# Fitting a minibinder to the helices of MobC

Covering a protein surface pushes water away, which suits hydrocarbon side chains but costs polar groups their partners. The site on MobC, a plasmid mobilization relaxosome protein from Enterobacterales, poses both sides of this problem: its helices mix leucine, isoleucine and valine with asparagine and charged residues.

Target sequence: MARPTKTESEKLTERVAFRVTLATKNEYELRLAQSGLSKSDFFRECVMTDRTEIIVPAPVTGDMRESLRLLSNIANNCNQIAHALNIANQAGLISDALVETVLSKVSALLETAKSQRK

Starting minibinder, 85 residues in three helices: MKSFEELLAKAMKLLSQSPANREEVVELQEDMLEQIKKFLEKIKNTKSKAKKQKLVASFGGELNKIAAKLLDSFIKKMEKKKKKS

Folding the sequences together gives this model.
């Protein structure tokens, strides 16, 4: 029997293992799911082509991006609240109405944060 | 003491390197917002305009202390998760 290249390339006898970042793993899993390919077929397509990018128009559901966005929003909200109150205080403009407005905004943000729990 | 921005940058870097931790970030957000809300309620309930102005003047400093403590605790929690990978 000749040693056919197709038979050798069709055998799944080898393993590839390595650690990746969470961001890389999340991107891999998203692209894998959207491709409809097996892990082996997906890996082979990425490696065996000259250009391996698969551009798939699909929603990004990574918990990492959401977590980074939530953390950035916390920082921005804290800075904006402190800045606005300091400006008003220096101008002598602190009032019950201003405090109530800021409190209402903070309460709305808190409700939004609670709704994002599982 | 590290600035709020320095701690935030460290936390964001750790989030990019850690397992899914959305629940912990939501908890951090809630804790910070609850502390801000409590301080604002204290300001609202203070009748004296002069005392209100003093409370507002201290707000930025107290907020920075609270946020830094919460971020530092969050960072330590995330550093534990990183060591398990």

Every structure and outcome here is computed, and nothing has been measured. Each candidate is made from the best design so far, the parent sequence, and compared with it. Replacements are always in the binder.

## 1. Glu34→Asp

Problem: Glu34, in helix 2, rests on target Leu110 and forms a salt bridge with target Lys114. How does shortening it affect the bound state?

Solution: The predicted stability is about the same, so the parent sequence stays. Aspartate loses the bridge and only grazes Leu110, suggesting that this ion pair contributes little.

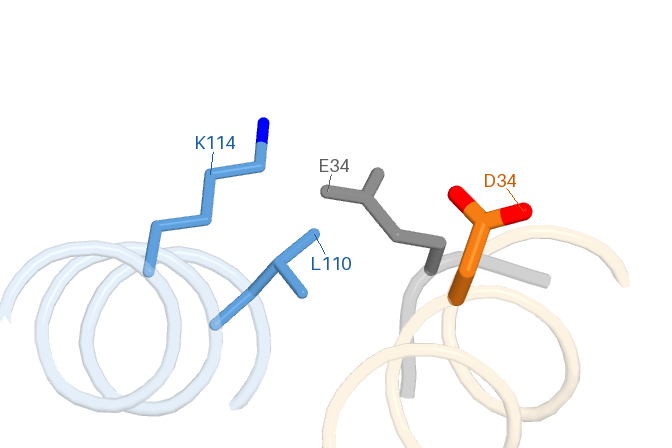
Glu34→Asp beside target Leu110 and Lys114, with the old side chain gray, the new one orange and target residues blue. Only one of the repeated predictions is pictured each time, with dashes for its possible hydrogen bonds; some don't hold up in repeat predictions, and the text doesn't count them.

## 2. Ser18→Pro + Gly60→Ala + Leu71→Phe

Problem: Loop residue Ser18 and helix 3 residues Gly60 and Leu71 only brush target Met64, Ala82 and Leu71, respectively. Is this candidate a better binder?

Solution: Yes, it is predicted to be, and all three replacements carry forward. Pro18 has no lasting contact, Ala60 meets target Ala82, and Phe71 lies against target Ala75, Asn76 and Asn79. Helix 1 gives up some contacts. Fuller packing along helix 3 may explain the gain, though no replacement is tested alone.

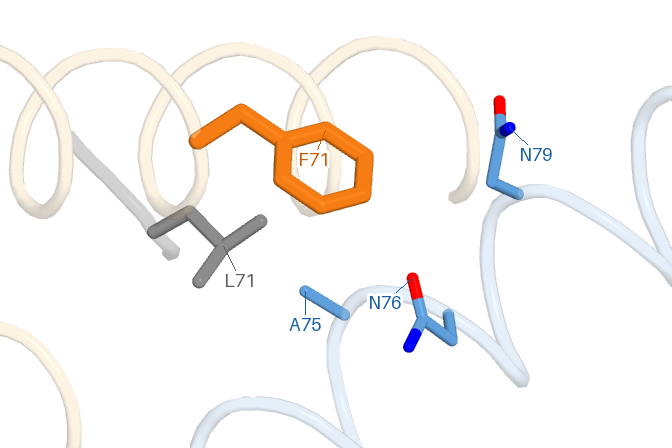
Leu71→Phe near target Ala75, Asn76 and Asn79, with the old binder laid onto the new pose.

## 3. Pro19→Asn + Leu33→Tyr

Problem: Pro19, in a loop, has no steady contact, while Leu33 in helix 2 sits against target Leu109 and Leu110. What is the expected effect on binding?

Solution: Binding is expected to improve, and both replacements join the parent sequence. Asn19 skims target Met64. Tyr33 keeps the leucine contacts and hydrogen-bonds to target Asn77. A ring with a polar tip plausibly suits this mixed surface, although Asn19 may share the credit.

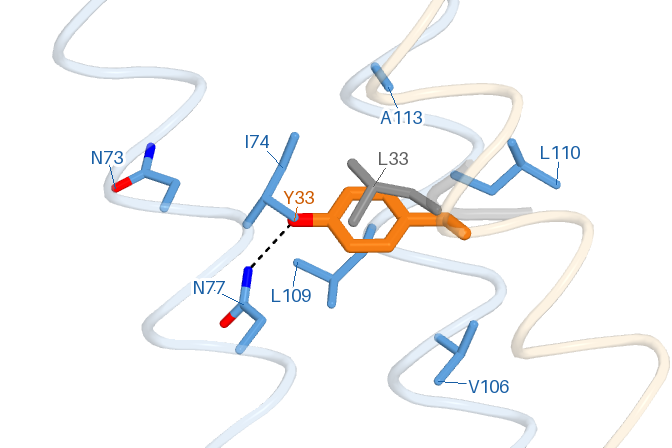
Leu33→Tyr among target residues including Asn77, Leu109 and Leu110.

## 4. Tyr33→Ile

Problem: Tyr33 links target Asn77 with Leu109 and Leu110. Does isoleucine here strengthen or weaken the complex?

Solution: It greatly weakens the modelled complex and is dropped. Ile33 touches both leucines and target Val106 but cannot hydrogen-bond to Asn77. This lone change suggests that hydrophobic contact is not enough here; the ring's shape, its hydroxyl or both may matter.

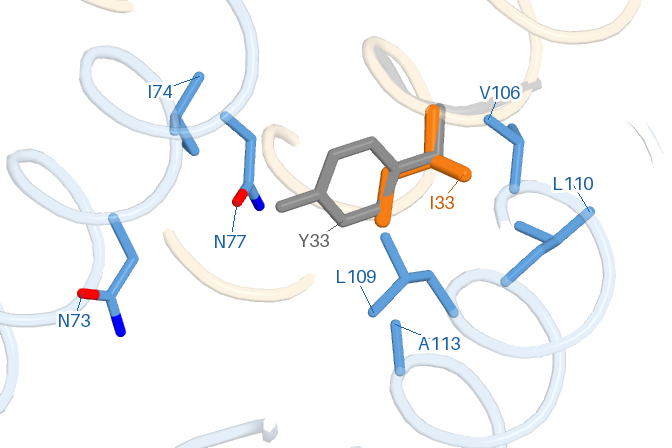
Tyr33→Ile with target Asn77, Val106, Leu109 and Leu110.

## 5. Leu70→Met

Problem: Binder Leu70, in helix 3, touches target Ala75. What does methionine do to the bound state?

Solution: The bound state is predicted to be stabilised, and Met70 is kept. It reaches target Leu71 and Ile74 as well as Ala75, while binder Leu28 and Met32 gain contacts and a few others lapse. A flexible, unbranched chain probably follows this nonpolar patch more closely.

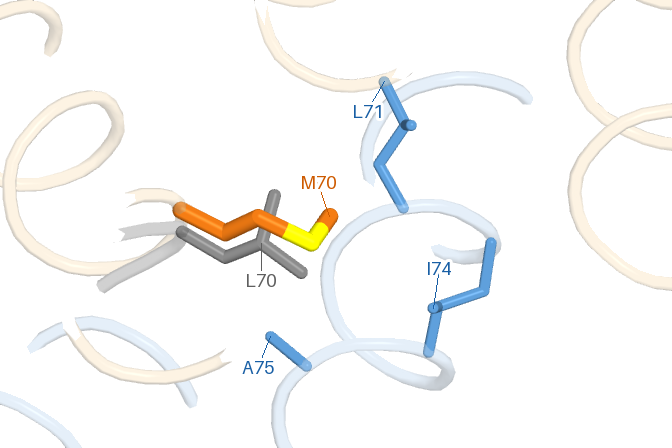
Leu70→Met near target Leu71, Ile74 and Ala75, with the old binder laid onto the new pose.

## 6. Val26→Ile + Gln53→Arg

Problem: Val26 in helix 2 contacts target Gln116 and Arg117. Gln53 in helix 3 leans on target Asn89 and hydrogen-bonds to it through its backbone. Does this candidate bind better?

Solution: No, the two are predicted to be on par, and the parent sequence remains. Ile26 retains only Gln116. Arg53 keeps the hydrogen bond, as is reasonable for one made by the main chain.

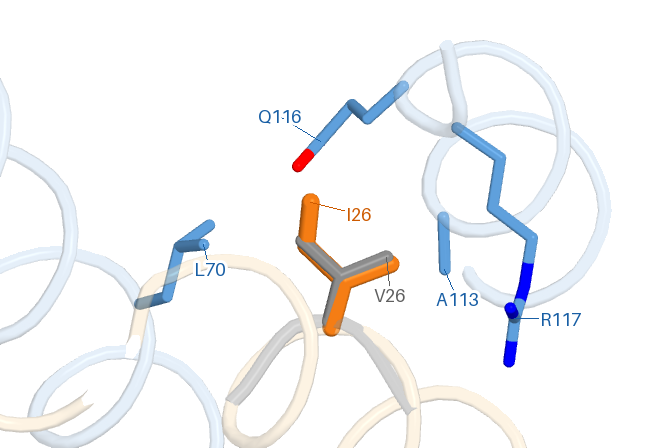
Val26→Ile near target Leu70, Ala113, Gln116 and Arg117.

## 7. Glu23→Asp + Ala67→Ser

Problem: Glu23 in helix 2 scarcely reaches target Arg117, and Ala67 in helix 3 sits against target Asn79. What should happen to binding?

Solution: Essentially no effect is expected, and neither replacement is kept. Asp23 has no steady contact, while Ser67 still meets Asn79. Serine is probably small enough to stand in for alanine.

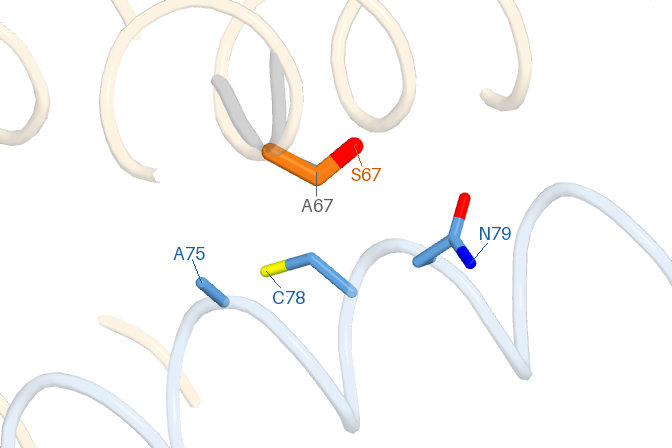
Ala67→Ser beside target Ala75, Cys78 and Asn79, with the old binder laid onto the new pose.

## 8. Leu15→Trp + Tyr33→Ile

Problem: Leu15 in helix 1 rests on target Leu71, and Tyr33 bonds to target Asn77 while covering Leu109 and Leu110. Does the complex get stronger or weaker?

Solution: Much weaker, by prediction, so the pair is discarded. The candidate has no reliable pose from which to read contacts. Ile33 is already costly alone, leaving tryptophan's share unknown.

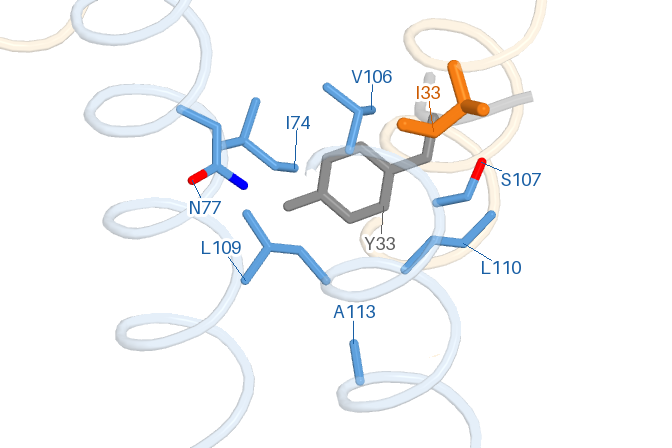
Tyr33→Ile with target residues including Asn77, Leu109 and Leu110.

## 9. Leu63→Glu + Ile66→Glu + Ile75→Leu

Problem: Along helix 3, Leu63 contacts target Cys78 and Ile81, Ile66 grazes Cys78, and Ile75 touches target Glu29. How does the bound state respond?

Solution: It is strongly destabilised in the prediction, and the parent sequence stands. The pose shifts, neither glutamate holds a contact, and Leu75 meets target Leu71 and Ser72. The cost of placing charges against a nonpolar patch is a likely cause, though the replacements are not separated.

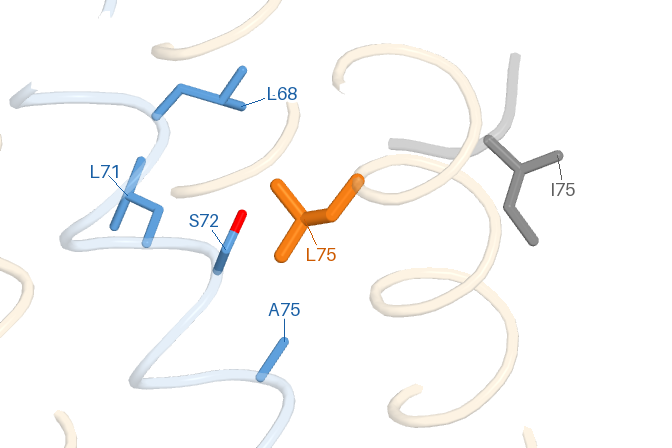
Ile75→Leu near target Leu68, Leu71, Ser72 and Ala75, with the old binder laid onto the new pose.

## 10. Glu23→Gln + Ala67→Val

Problem: Glu23 lies just within reach of target Arg117, and Ala67 abuts target Asn79. Is this version the better binder?

Solution: No, it is predicted to be poorer and is set aside. Gln23 makes no steady contact. Val67 touches target Cys78 as well as Asn79, while binder Met32 loses Cys78. Branched valine may crowd a spot that accepts serine, but the charge lost at position 23 could also matter.

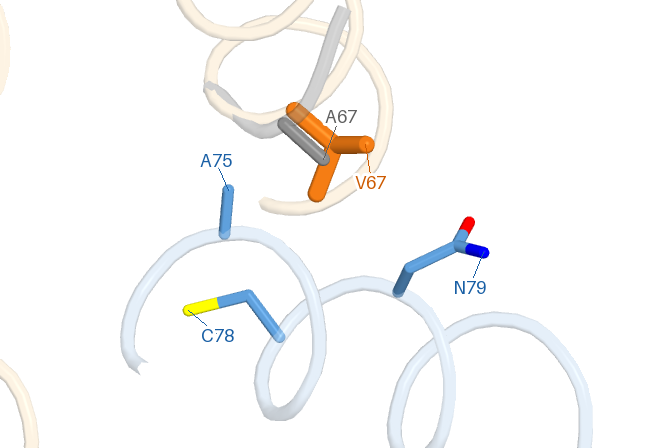
Ala67→Val beside target Ala75, Cys78 and Asn79.

## 11. Gln53→Arg + Ala67→Ser + Lys81→Leu

Problem: Gln53 engages target Asn89, Ala67 meets target Asn79, and loop residue Lys81 has no lasting partner. What effect on binding is expected?

Solution: Little or none is expected, so nothing carries forward. Arg53 adds a hydrogen bond to the backbone of Asn89, Ser67 keeps Asn79, and Leu81 finds target Met64. The added contacts do not explain the unchanged result.

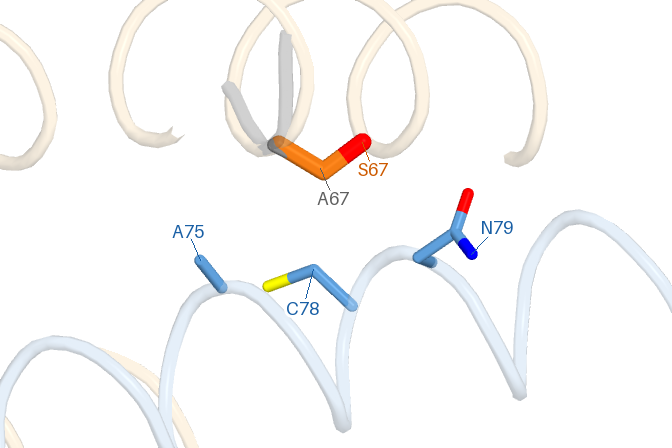
Ala67→Ser near target Ala75, Cys78 and Asn79, with the old binder laid onto the new pose.

## 12. Ile43→Glu + Ile75→Arg

Problem: Ile43 in helix 2 lightly touches target Val99, and Ile75 rests on target Glu29. Do these replacements strengthen or weaken the complex?

Solution: They weaken the predicted complex and are not kept. Neither new residue holds a contact, so Arg75 forms no salt bridge with Glu29. Binder Gln53 and Val56 also lose target Asn89. Removing the isoleucines may loosen the packing that positions helix 3.

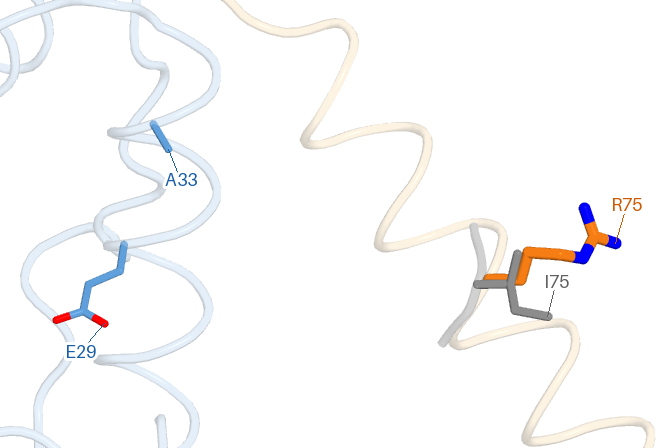
Ile75→Arg near target Glu29 and Ala33.

## 13. Arg22→Gln + Leu40→Trp + Val56→Met

Problem: In helix 2, Arg22 hydrogen-bonds to the backbone of target Gln116, and Leu40 nestles against target Val102, Leu103 and Val106. Val56 in helix 3 contacts target Leu85, Asn89 and Ile94. What becomes of the bound state?

Solution: The prediction is a large destabilisation, leaving the parent sequence in place. Gln22 loses the bond and touches target Glu66. Trp40 leaves Val106 and reaches target Leu85 and Val99, while Met56 keeps valine's partners. Binder Lys52 loses its salt bridge to target Asp96. Crowding around Leu85, the lost bonds or both could be responsible.

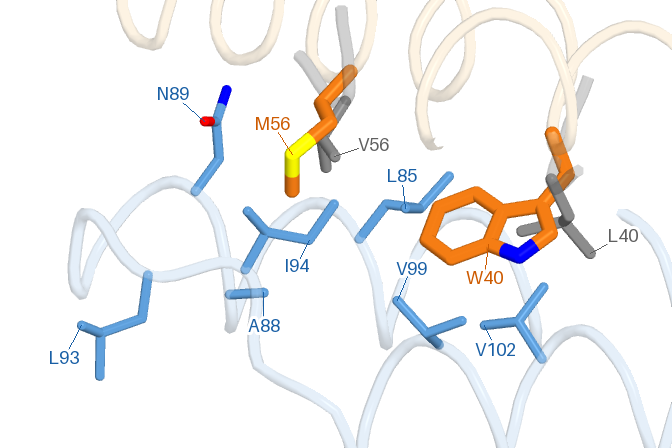
Leu40→Trp + Val56→Met among target residues including Leu85, Asn89, Ile94, Val99 and Val102.

## 14. Ala20→Pro + Gln53→Arg + Ala67→Ser

Problem: Loop residue Ala20 and Gln53 use their backbones to hydrogen-bond to target Ser67 and Asn89, respectively, while Ala67 touches target Asn79. Does this candidate outdo the parent sequence?

Solution: No, predicted binding is comparable, and the parent sequence continues. All those contacts survive, and Pro20 adds one with target Leu71. These positions appear to tolerate the changes without profiting from them.

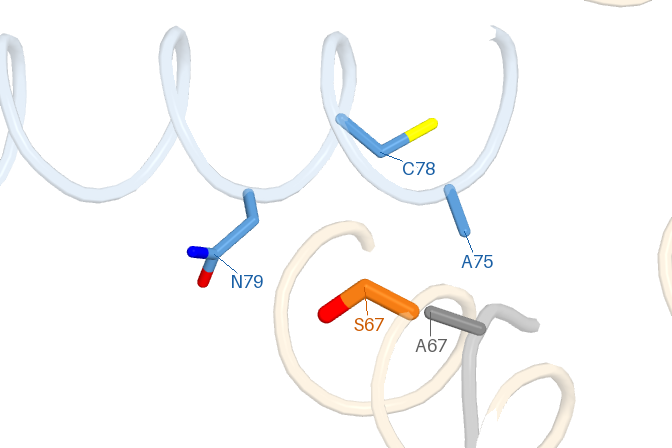
Ala67→Ser with target Ala75, Cys78 and Asn79.

## 15. Leu40→Ser + Ala67→Gln

Problem: Leu40 covers target Val102, Leu103 and Val106, and Ala67 faces target Asn79. How is binding expected to change?

Solution: It is expected to diminish sharply, so both replacements are dropped. The pose moves, Ser40 retains only Leu103, and Gln67 touches target Ala75 and Asn79. Serine probably leaves the nonpolar patch underfilled, while glutamine may be too bulky for its spot.

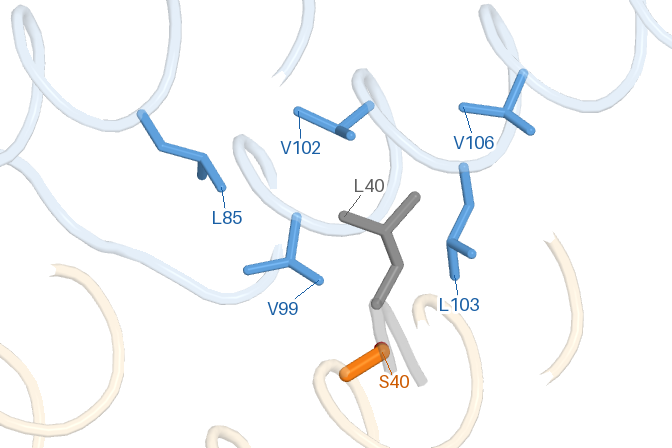
Leu40→Ser near target Leu85, Val99, Val102, Leu103 and Val106.

## 16. Arg22→Ala + Met32→Lys

Problem: Arg22 bonds to the backbone of target Gln116, and Met32 in helix 2 lies on target Ile74 and Cys78. Is the complex strengthened or weakened?

Solution: It is predicted to be far weaker, and the parent sequence is retained. No dependable pose emerges. Alanine cannot supply arginine's hydrogen bond, and lysine brings charge to a nonpolar patch; either might account for the loss.

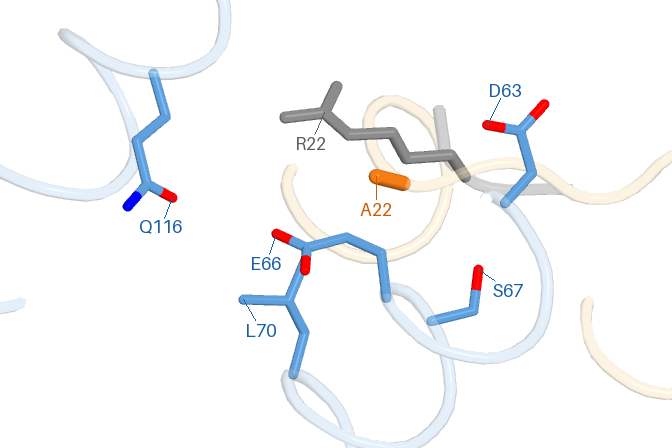
Arg22→Ala near target Asp63, Glu66, Ser67, Leu70 and Gln116.

## What MobC asks of a binder

The best design is candidate 5, carrying Ser18→Pro + Pro19→Asn + Leu33→Tyr + Gly60→Ala + Leu70→Met + Leu71→Phe. It is predicted to bind far better than the start, with a confidently modelled interface.

Final sequence: MKSFEELLAKAMKLLSQPNANREEVVELQEDMYEQIKKFLEKIKNTKSKAKKQKLVASFAGELNKIAAKMFDSFIKKMEKKKKKS

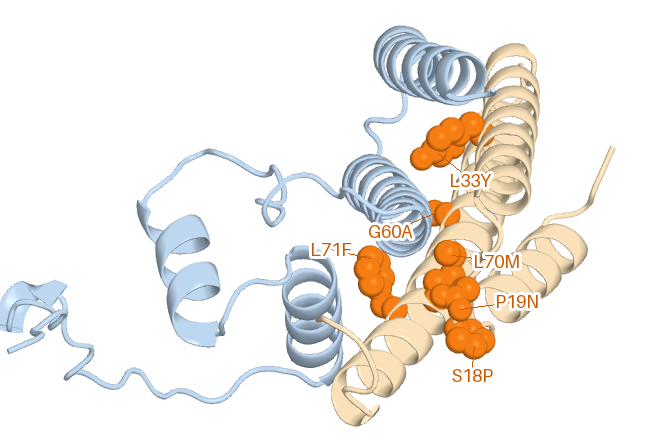
The final complex, with the target pale blue, the binder pale orange and side chains that differ from the start as orange spheres.

The predictions favor broad nonpolar packing by binder helices 2 and 3, with well-placed polar groups. The clearest preferences are tyrosine over isoleucine at position 33, where it spans target Asn77, Leu109 and Leu110, and methionine over leucine at 70, against target Leu71, Ile74 and Ala75.

Evidence from combined replacements is less certain. It favors Ala60 and Phe71 along the target stretch from Ala75 to Ala82, Leu40 against target Val102, Leu103 and Val106, and Met32 and Leu63 around target Cys78. It also supports keeping Arg22 for the backbone of target Gln116 and a small residue, alanine or serine, at 67. Positions 26, 34 and 53 accept the changes tried without predicted gain.

The predictions argue against isoleucine at 33 and, more tentatively, against charges at binder positions 32, 43, 63, 66 and 75, much larger or smaller side chains at 40, and extra bulk at 67.